# Side chains at an antibody–methyltransferase interface

The starting design is an antibody Fv whose heavy and light variable domains both rest against the target, a class I SAM-dependent methyltransferase from Bacillota, possibly just one domain of it. All structures and outcomes here are model predictions, and none has been checked by experiment.

Target sequence: MNEIFRQIPLYRFIMFCNETTMDKVVLDCGAGGNCPPLSLFSEYGYKTHGIEFDINQLKEANMYADEKNQDLNIEHGDMRYLKFEDETFSFVYSYNSVFHMRKEDVLKSINEMKRVLKPRGLILKIWKYCIKKLGY

Starting design: VH: EVQLVESGGGVVQPGRSLRLSCAASGFTLGDSNTHWVRQAPGRGLEWVAVIQAGSNKKHYVDSVKGRFTISRDNSKNTLYLQMNSLRAEDTAVYFCASDQGEEYPFINYWGQGTLVTVSS VL: DIQMTQSPSSLSASVGDRVTITCRASQSTSATLNWYQQKPGKAPNLLIFANNQLHSGVPSRFSGSGSGTEFTLTISSLQPEDFAAYYCLQELIKPHTFGQGTRLEIK

The predicted pose of the binder on its target:
Amino acid sequence: MNEIFRQIPLYRFIMFCNETTMDKVVLDCGAGGNCPPLSLFSEYGYKTHGIEFDINQLKEANMYADEKNQDLNIEHGDMRYLKFEDETFSFVYSYNSVFHMRKEDVLKSINEMKRVLKPRGLILKIWKYCIKKLGY
Amino acid sequence: EVQLVESGGGVVQPGRSLRLSCAASGFTLGDSNTHWVRQAPGRGLEWVAVIQAGSNKKHYVDSVKGRFTISRDNSKNTLYLQMNSLRAEDTAVYFCASDQGEEYPFINYWGQGTLVTVSS
Amino acid sequence: DIQMTQSPSSLSASVGDRVTITCRASQSTSATLNWYQQKPGKAPNLLIFANNQLHSGVPSRFSGSGSGTEFTLTISSLQPEDFAAYYCLQELIKPHTFGQGTRLEIK
């Protein structure tokens, strides 16, 4: 079964975010790659934060941001241990960032994303699970 | 085996400069957050500075801002601390530390330290 | 900045004792509290990360607990090699900050 309800386009998400009265502070969990979505949020005036576990994808995102003269605030990090206070972000998203995570690690990451999200904040999760064979 | 080895400590007069080095082996230094942490004789640990993984973003404790510079040479796999305008209160053992181990980005590897003594 | 206050500053105990060391933060450190052991003349060693996660290779007699602003390191049955200094560290906010340390001495 496709998880269609979890594949909301990112620019549609930012439009929903723009309609709120919340502070423009956003976290991208899995923010790496050569075209980081946080660049779009930055263009809309958001204070951006990102975490990326894969160091090569982190370097790509930072190169992209440097070329655009943007400070996206993307750091090396682990979604299971977000180094942010509770209720810090108005908006949190993760888009195709958990392809090879175990179920328990996915749950831990979801709980961390919810923890750092402000009350009435918006969250977008679009994941394709790659379920590892546990203990087989 | 992950290893961090500091060097460049010594005795210097106040107002002088000193450069510390930390050679890393068993991992790529630029792929981890790497830190300087100091410990004055008979006292506790004090975090000094970090240079972040995958970038050149740097942060410092207030007491060293404008005097100390952290840097990294990826071709030599070496971390540096340039210490200018040294003061007596900078006297400490200086440790190089890393959150190496891509599994958990928390500080978990340490060098053995190098002693810096600032005295007249 | 987050201030970290450890108690007690020093502690005398015997082999086999249960020891508890407390770290208090001036504001929430979330899940970023680490515990380190340091023997004289040596570098610190990681014991506990993320409040309560045991670092690989650390004996199970060590445990961490707590959340928010109050954290505890427990040694369930003290061994001769456990006599050392202990430090907590928060990694939430830069500058990162250590507690002032707890010296655990043999009675």

Numbering runs sequentially along each chain, with no antibody scheme applied. Antibody residues are labelled heavy or light.

Heavy Asp31 lies against a target helix, packing on Ile55 and forming a salt bridge with Lys59. CDR-H2 spans the target's Asn62, Asp71, Asn73, Glu75 and His76. CDR-H3 and the light chain share a target loop running from Gly77 to Glu85, where light Glu91 pairs with Lys83. Each mutant is made from, and compared with, the best design so far, called the template.

## 1. Heavy glutamine 52 to arginine

Predicted affinity is far lower, and the starting design remains the template. In CDR-H2, heavy Gln52 packs against the target's strand residue Glu75 and hydrogen-bonds to it. Arginine looks like a natural partner for glutamate, yet the mutant cannot be placed reliably on the target. Its long, broad-tipped side chain may not fit, though there are no dependable contacts to confirm this.

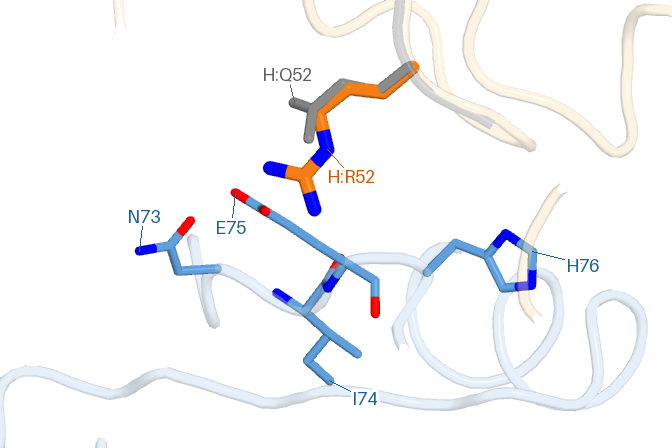
Heavy glutamine 52 to arginine, laid onto the template's pose near target Glu75 and His76, with the old side chain gray, the new one orange and target residues blue. The close-ups each come from a single predicted structure, whose polar contacts are dashed; the text goes by what most predictions agree on, which may be fewer bonds.

## 2. Heavy glycine 101 to isoleucine

This mutant has higher predicted affinity and becomes the template. The CDR-H3 glycine makes no consistent contact, whereas isoleucine packs against target His76, plausibly burying some nonpolar surface. Elsewhere, light Gln27 gains a hydrogen bond to target Glu85, and light Thr32 loses its packing on target Lys83.

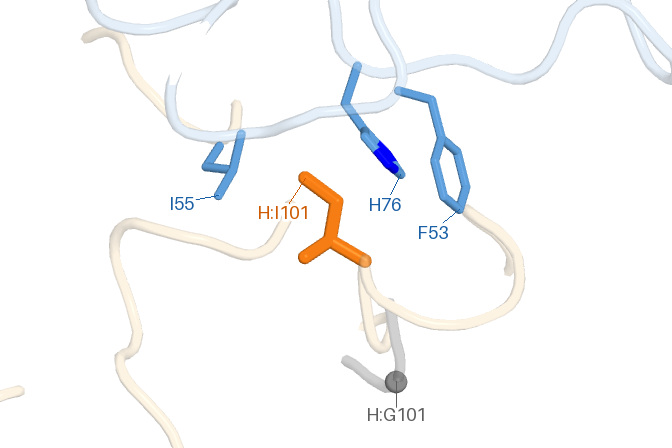
Heavy glycine 101 to isoleucine near target Phe53, Ile55 and His76, with the old binder laid onto the new pose.

## 3. Heavy glycine 54 to valine, heavy aspartate 99 to glutamate, light glutamine 53 to asparagine

Predicted affinity is higher, and all three replacements enter the template. In CDR-H2, heavy Val54 trades glycine's backbone hydrogen bond to target Asn62 for packing on the helix at Leu58, Lys59 and Asn62. Heavy Glu99 in CDR-H3 just reaches target Lys83, where aspartate had no steady partner. Light Asn53 in CDR-L2 keeps a faint contact with target Tyr81 and adds one with Lys108. Valine's packing is a plausible contributor, but the three effects cannot be separated.

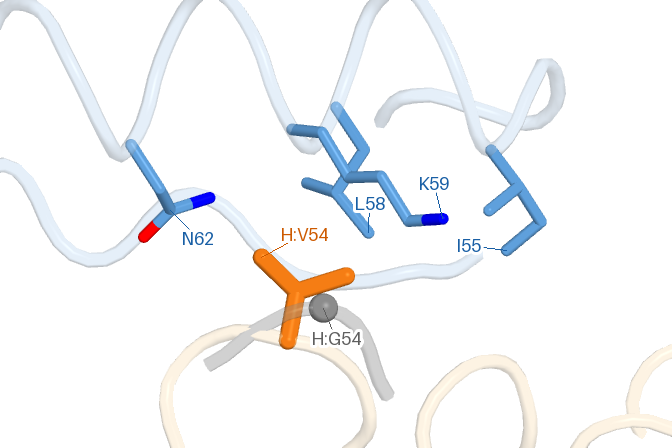
Heavy glycine 54 to valine beside target Ile55, Leu58, Lys59 and Asn62.

## 4. Heavy glutamine 100 to glutamate, heavy isoleucine 101 to phenylalanine, light leucine 92 to arginine

The combination has much lower predicted affinity and is dropped. Heavy residues 100 and 101 only graze target His76, before and after, and the latter loses a faint contact with Phe53. In CDR-L3, light Leu92 packs on target Lys83, Phe84 and Glu85. Arginine keeps the last two and forms a salt bridge with Asp86, but brings positive charge close to target Arg115. Light Gln27 also loses its hydrogen bond. Repulsion may contribute, although this mutant cannot assign the loss to any one replacement.

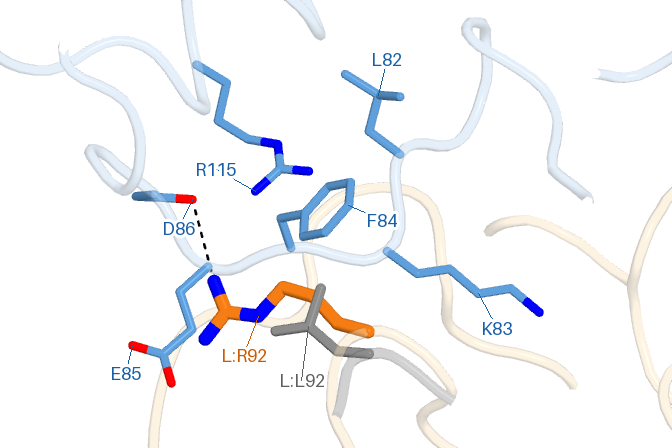
Light leucine 92 to arginine among target residues Leu82 to Asp86 and Arg115.

## 5. Light threonine 32 to proline

Predicted affinity is lower, so the template stands. The CDR-L1 threonine brushes target Leu82 and Lys83, while proline has no lasting contact. Nearby, light Ser30 loses its hydrogen bond to target Arg115. Proline restricts the backbone, which may disturb how this loop presents the serine.

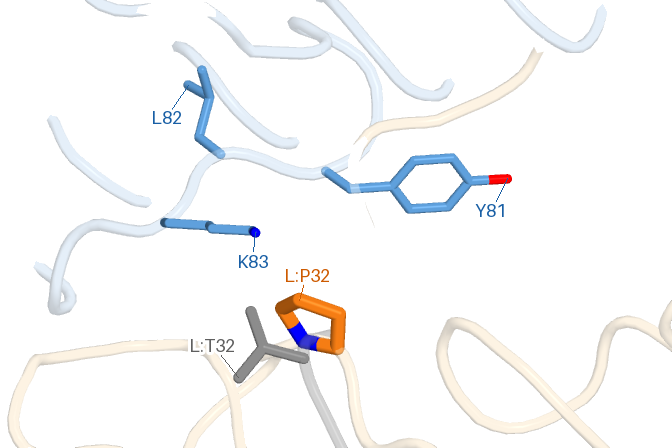
Light threonine 32 to proline beside target Tyr81, Leu82 and Lys83.

## 6. Heavy glutamate 99 to tryptophan

Tryptophan gives a lower predicted affinity and is not kept. It exchanges glutamate's marginal contact with target Lys83 for packing on His76, while heavy Pro105 loses its packing on target Gly77. The large ring may crowd CDR-H3, and removing an acid near the lysine may also cost something.

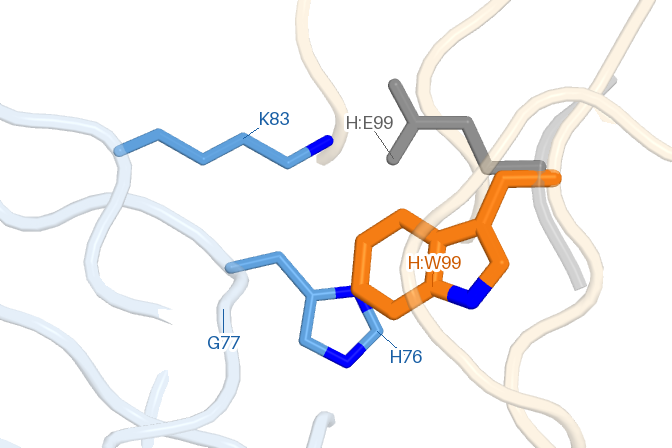
Heavy glutamate 99 to tryptophan near target His76, Gly77 and Lys83.

## 7. Light threonine 32 to glutamate

Here predicted affinity is far lower, and threonine stays. Glutamate only skims target Tyr81, Leu82 and Lys83, forming no salt bridge with the lysine, and the antibody shifts on the target. Together with the proline result, this suggests that threonine helps seat CDR-L1 despite its sparse contacts.

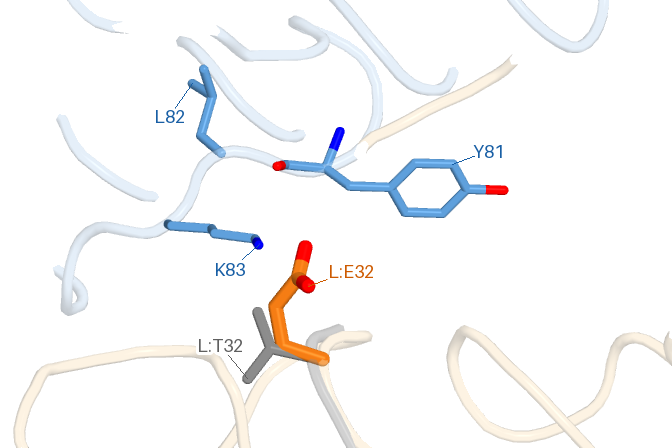
Light threonine 32 to glutamate next to target Tyr81, Leu82 and Lys83.

## 8. Light phenylalanine 49 to tyrosine

Predicted affinity is about the same, and the template is retained. Either ring at this framework position makes only a glancing contact with target Tyr81. The added hydroxyl finds no hydrogen-bond partner on the target.

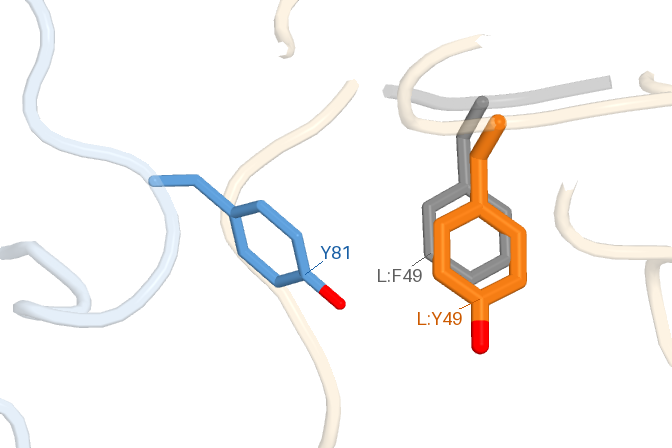
Light phenylalanine 49 to tyrosine beside target Tyr81.

## 9. Heavy asparagine 33 to serine, heavy valine 54 to glycine, light threonine 32 to proline

With these three, predicted affinity is much lower, and none is carried forward. Heavy Ser33 in CDR-H1 loses asparagine's faint contact with target His76. Heavy Gly54 recovers its backbone hydrogen bond to target Asn62 but gives up the helix packing.

Light Pro32 this time packs on target Lys83, as does light Glu91, and light Lys94 forms a salt bridge with target Glu75. However, light Ser30 again loses its bond to target Arg115, and light Ile93 stops packing on target Glu85. Proline was unfavorable alone, so the loss cannot simply be charged to removing valine.

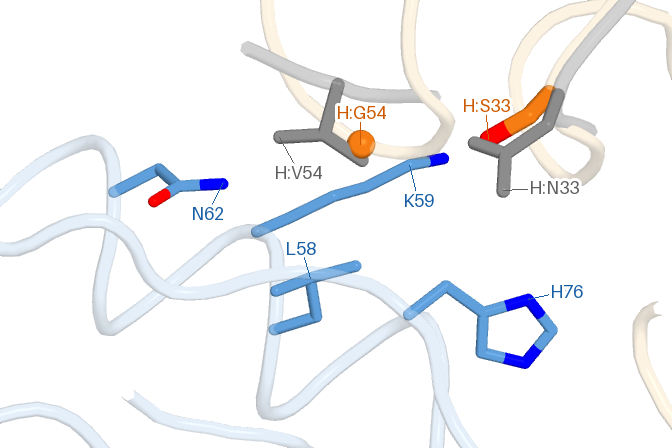
Heavy valine 54 to glycine and heavy asparagine 33 to serine, with target Leu58, Lys59, Asn62 and His76.

## 10. Heavy tyrosine 104 to arginine

The mutant matches the template in predicted affinity, near enough, and is not adopted. The CDR-H3 tyrosine packs on target Tyr81, whereas arginine merely brushes Phe53. The aromatic contact therefore seems to bring little net benefit.

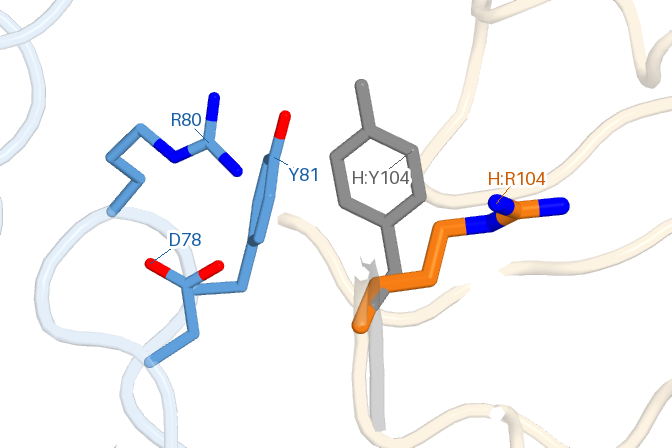
Heavy tyrosine 104 to arginine near target Asp78, Arg80 and Tyr81.

## 11. Heavy tyrosine 104 to proline

Predicted affinity is higher with proline, which joins the template. It packs on target Asp78 as well as Tyr81, and neighboring heavy Pro105 exchanges its packing on Asp78 for target His76. Since tyrosine and arginine fare alike, the gain may come from proline's compact ring and a stiffer CDR-H3 that suits this surface.

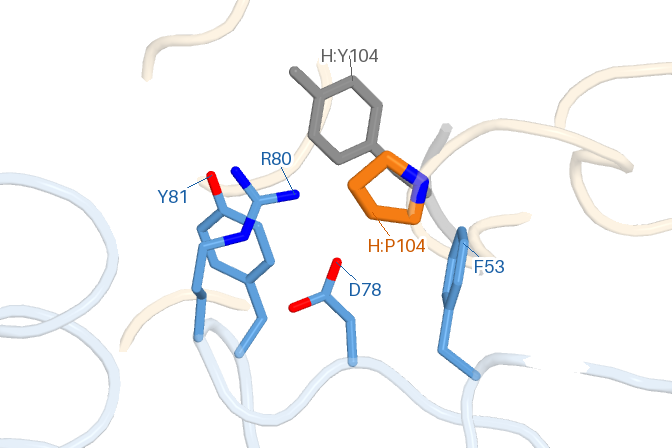
Heavy tyrosine 104 to proline with target Phe53, Asp78, Arg80 and Tyr81.

## 12. Light leucine 92 to arginine

On its own, this replacement gives lower predicted affinity, so leucine stays. Of leucine's packing on target Lys83, Phe84 and Glu85, arginine keeps only the last, and it again approaches target Arg115. Heavy Glu99 gains a salt bridge to target Lys83, but heavy Pro104 loses target Asp78 and light Gln27 loses its hydrogen bond. Poorer packing and charge repulsion are likely causes, and may explain part of mutant 4.

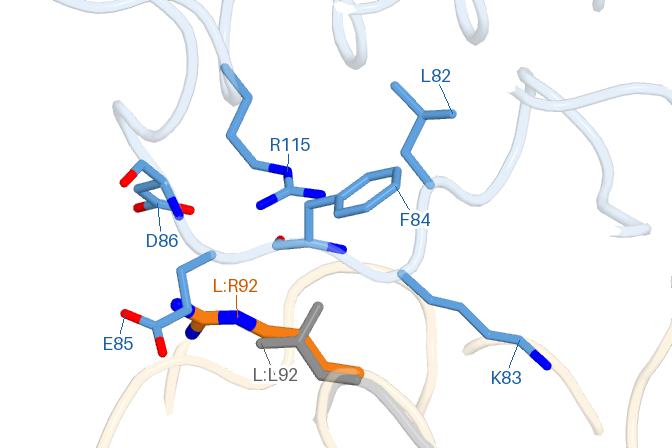
Light leucine 92 to arginine with target Lys83, Phe84, Glu85, Asp86 and Arg115.

## 13. Heavy glutamate 102 to asparagine

Predicted affinity is essentially unchanged, and glutamate is kept. Both side chains lie at the fringe of target Phe53, so the negative charge at this CDR-H3 position appears to matter little.

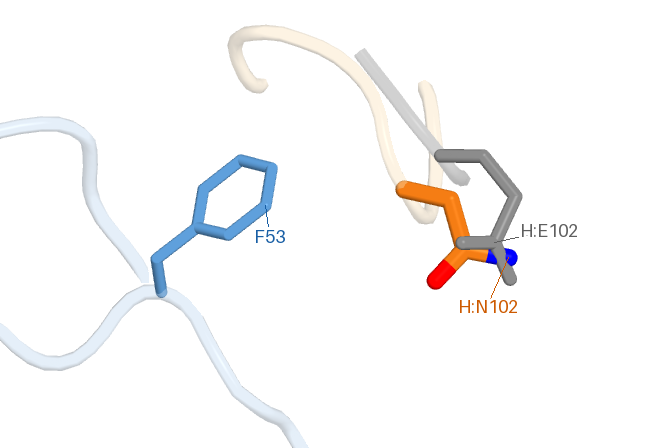
Heavy glutamate 102 to asparagine near target Phe53.

## 14. Light alanine 31 to valine

There is no clear change in predicted affinity, so the template stands. Valine turns a slight CDR-L1 contact with target Tyr81 into real packing. The contacts do not explain why this brings no gain.

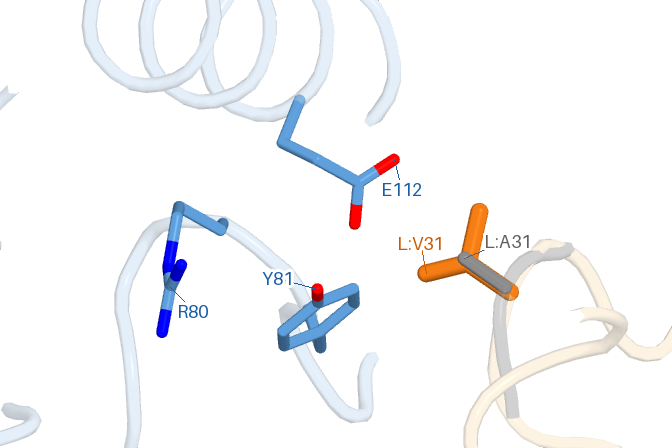
Light alanine 31 to valine near target Arg80, Tyr81 and Glu112.

## 15. Heavy glutamine 52 to lysine

Lysine leaves predicted affinity about level and is not adopted. Glutamine now only packs on target Glu75; lysine keeps that packing and adds a salt bridge, whose benefit may be offset by the cost of stripping water from the charges. Positive charge is tolerated here, so arginine's result in mutant 1 more likely reflects shape.

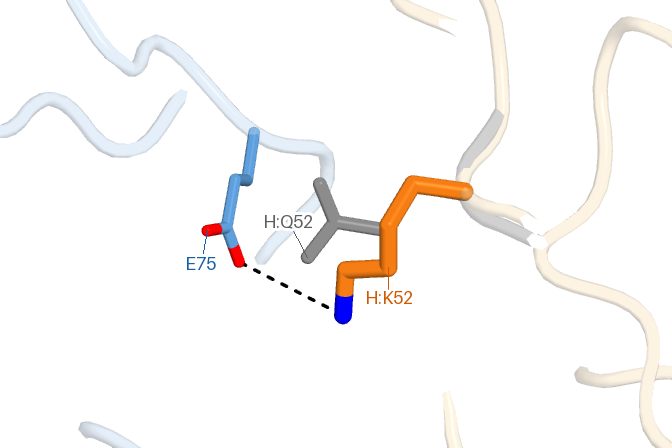
Heavy glutamine 52 to lysine beside target Glu75.

## The best design

The best design is mutant 11, with a confidently modelled interface and far higher predicted affinity than the start. It carries heavy Val54, Glu99, Ile101 and Pro104, and light Asn53.

Final sequence: VH: EVQLVESGGGVVQPGRSLRLSCAASGFTLGDSNTHWVRQAPGRGLEWVAVIQAVSNKKHYVDSVKGRFTISRDNSKNTLYLQMNSLRAEDTAVYFCASEQIEEPPFINYWGQGTLVTVSS VL: DIQMTQSPSSLSASVGDRVTITCRASQSTSATLNWYQQKPGKAPNLLIFANNNLHSGVPSRFSGSGSGTEFTLTISSLQPEDFAAYYCLQELIKPHTFGQGTRLEIK

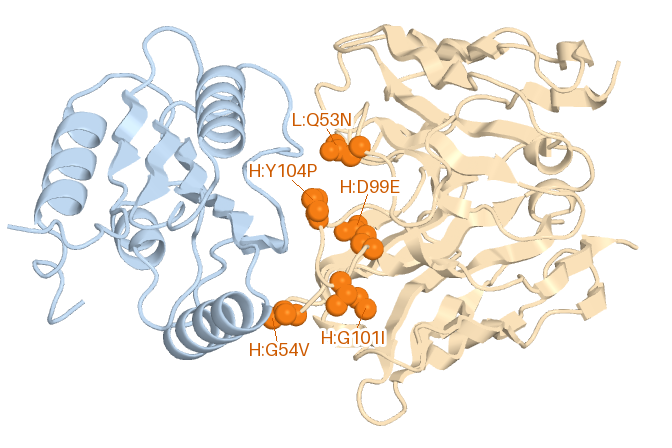
The whole final complex, with the target pale blue, the binder pale orange and side chains that differ from the start as orange spheres.

## What this target wants

The predictions favor compact nonpolar side chains along the target's His76 to Glu85 stretch. Heavy Pro104, Pro105 and Phe106 cover His76, Gly77, Asp78, Tyr81 and Lys83, while light Leu92 covers Lys83 to Glu85. Isoleucine is preferred to glycine at heavy 101, although its contact fades in later models. Heavy Val54 packs on the target helix, but its benefit was never isolated.

Polar contacts frame this packing. Heavy Asp31, heavy Lys57 and light Glu91 pair with target Lys59, Asp71 and Lys83, respectively. Light Gln27 hydrogen-bonds to target Glu85, and light Ser30 to target Glu112 and Arg115. None of these five antibody positions was varied, so their importance is inferred from structure.

The predictions disfavor arginine at heavy 52 or light 92, tryptophan at heavy 99, and proline or glutamate in place of light Thr32. Extra packing at light 31 or a salt bridge from heavy 52 brings no predicted gain: a new contact seems to help only when it suits the interface around it.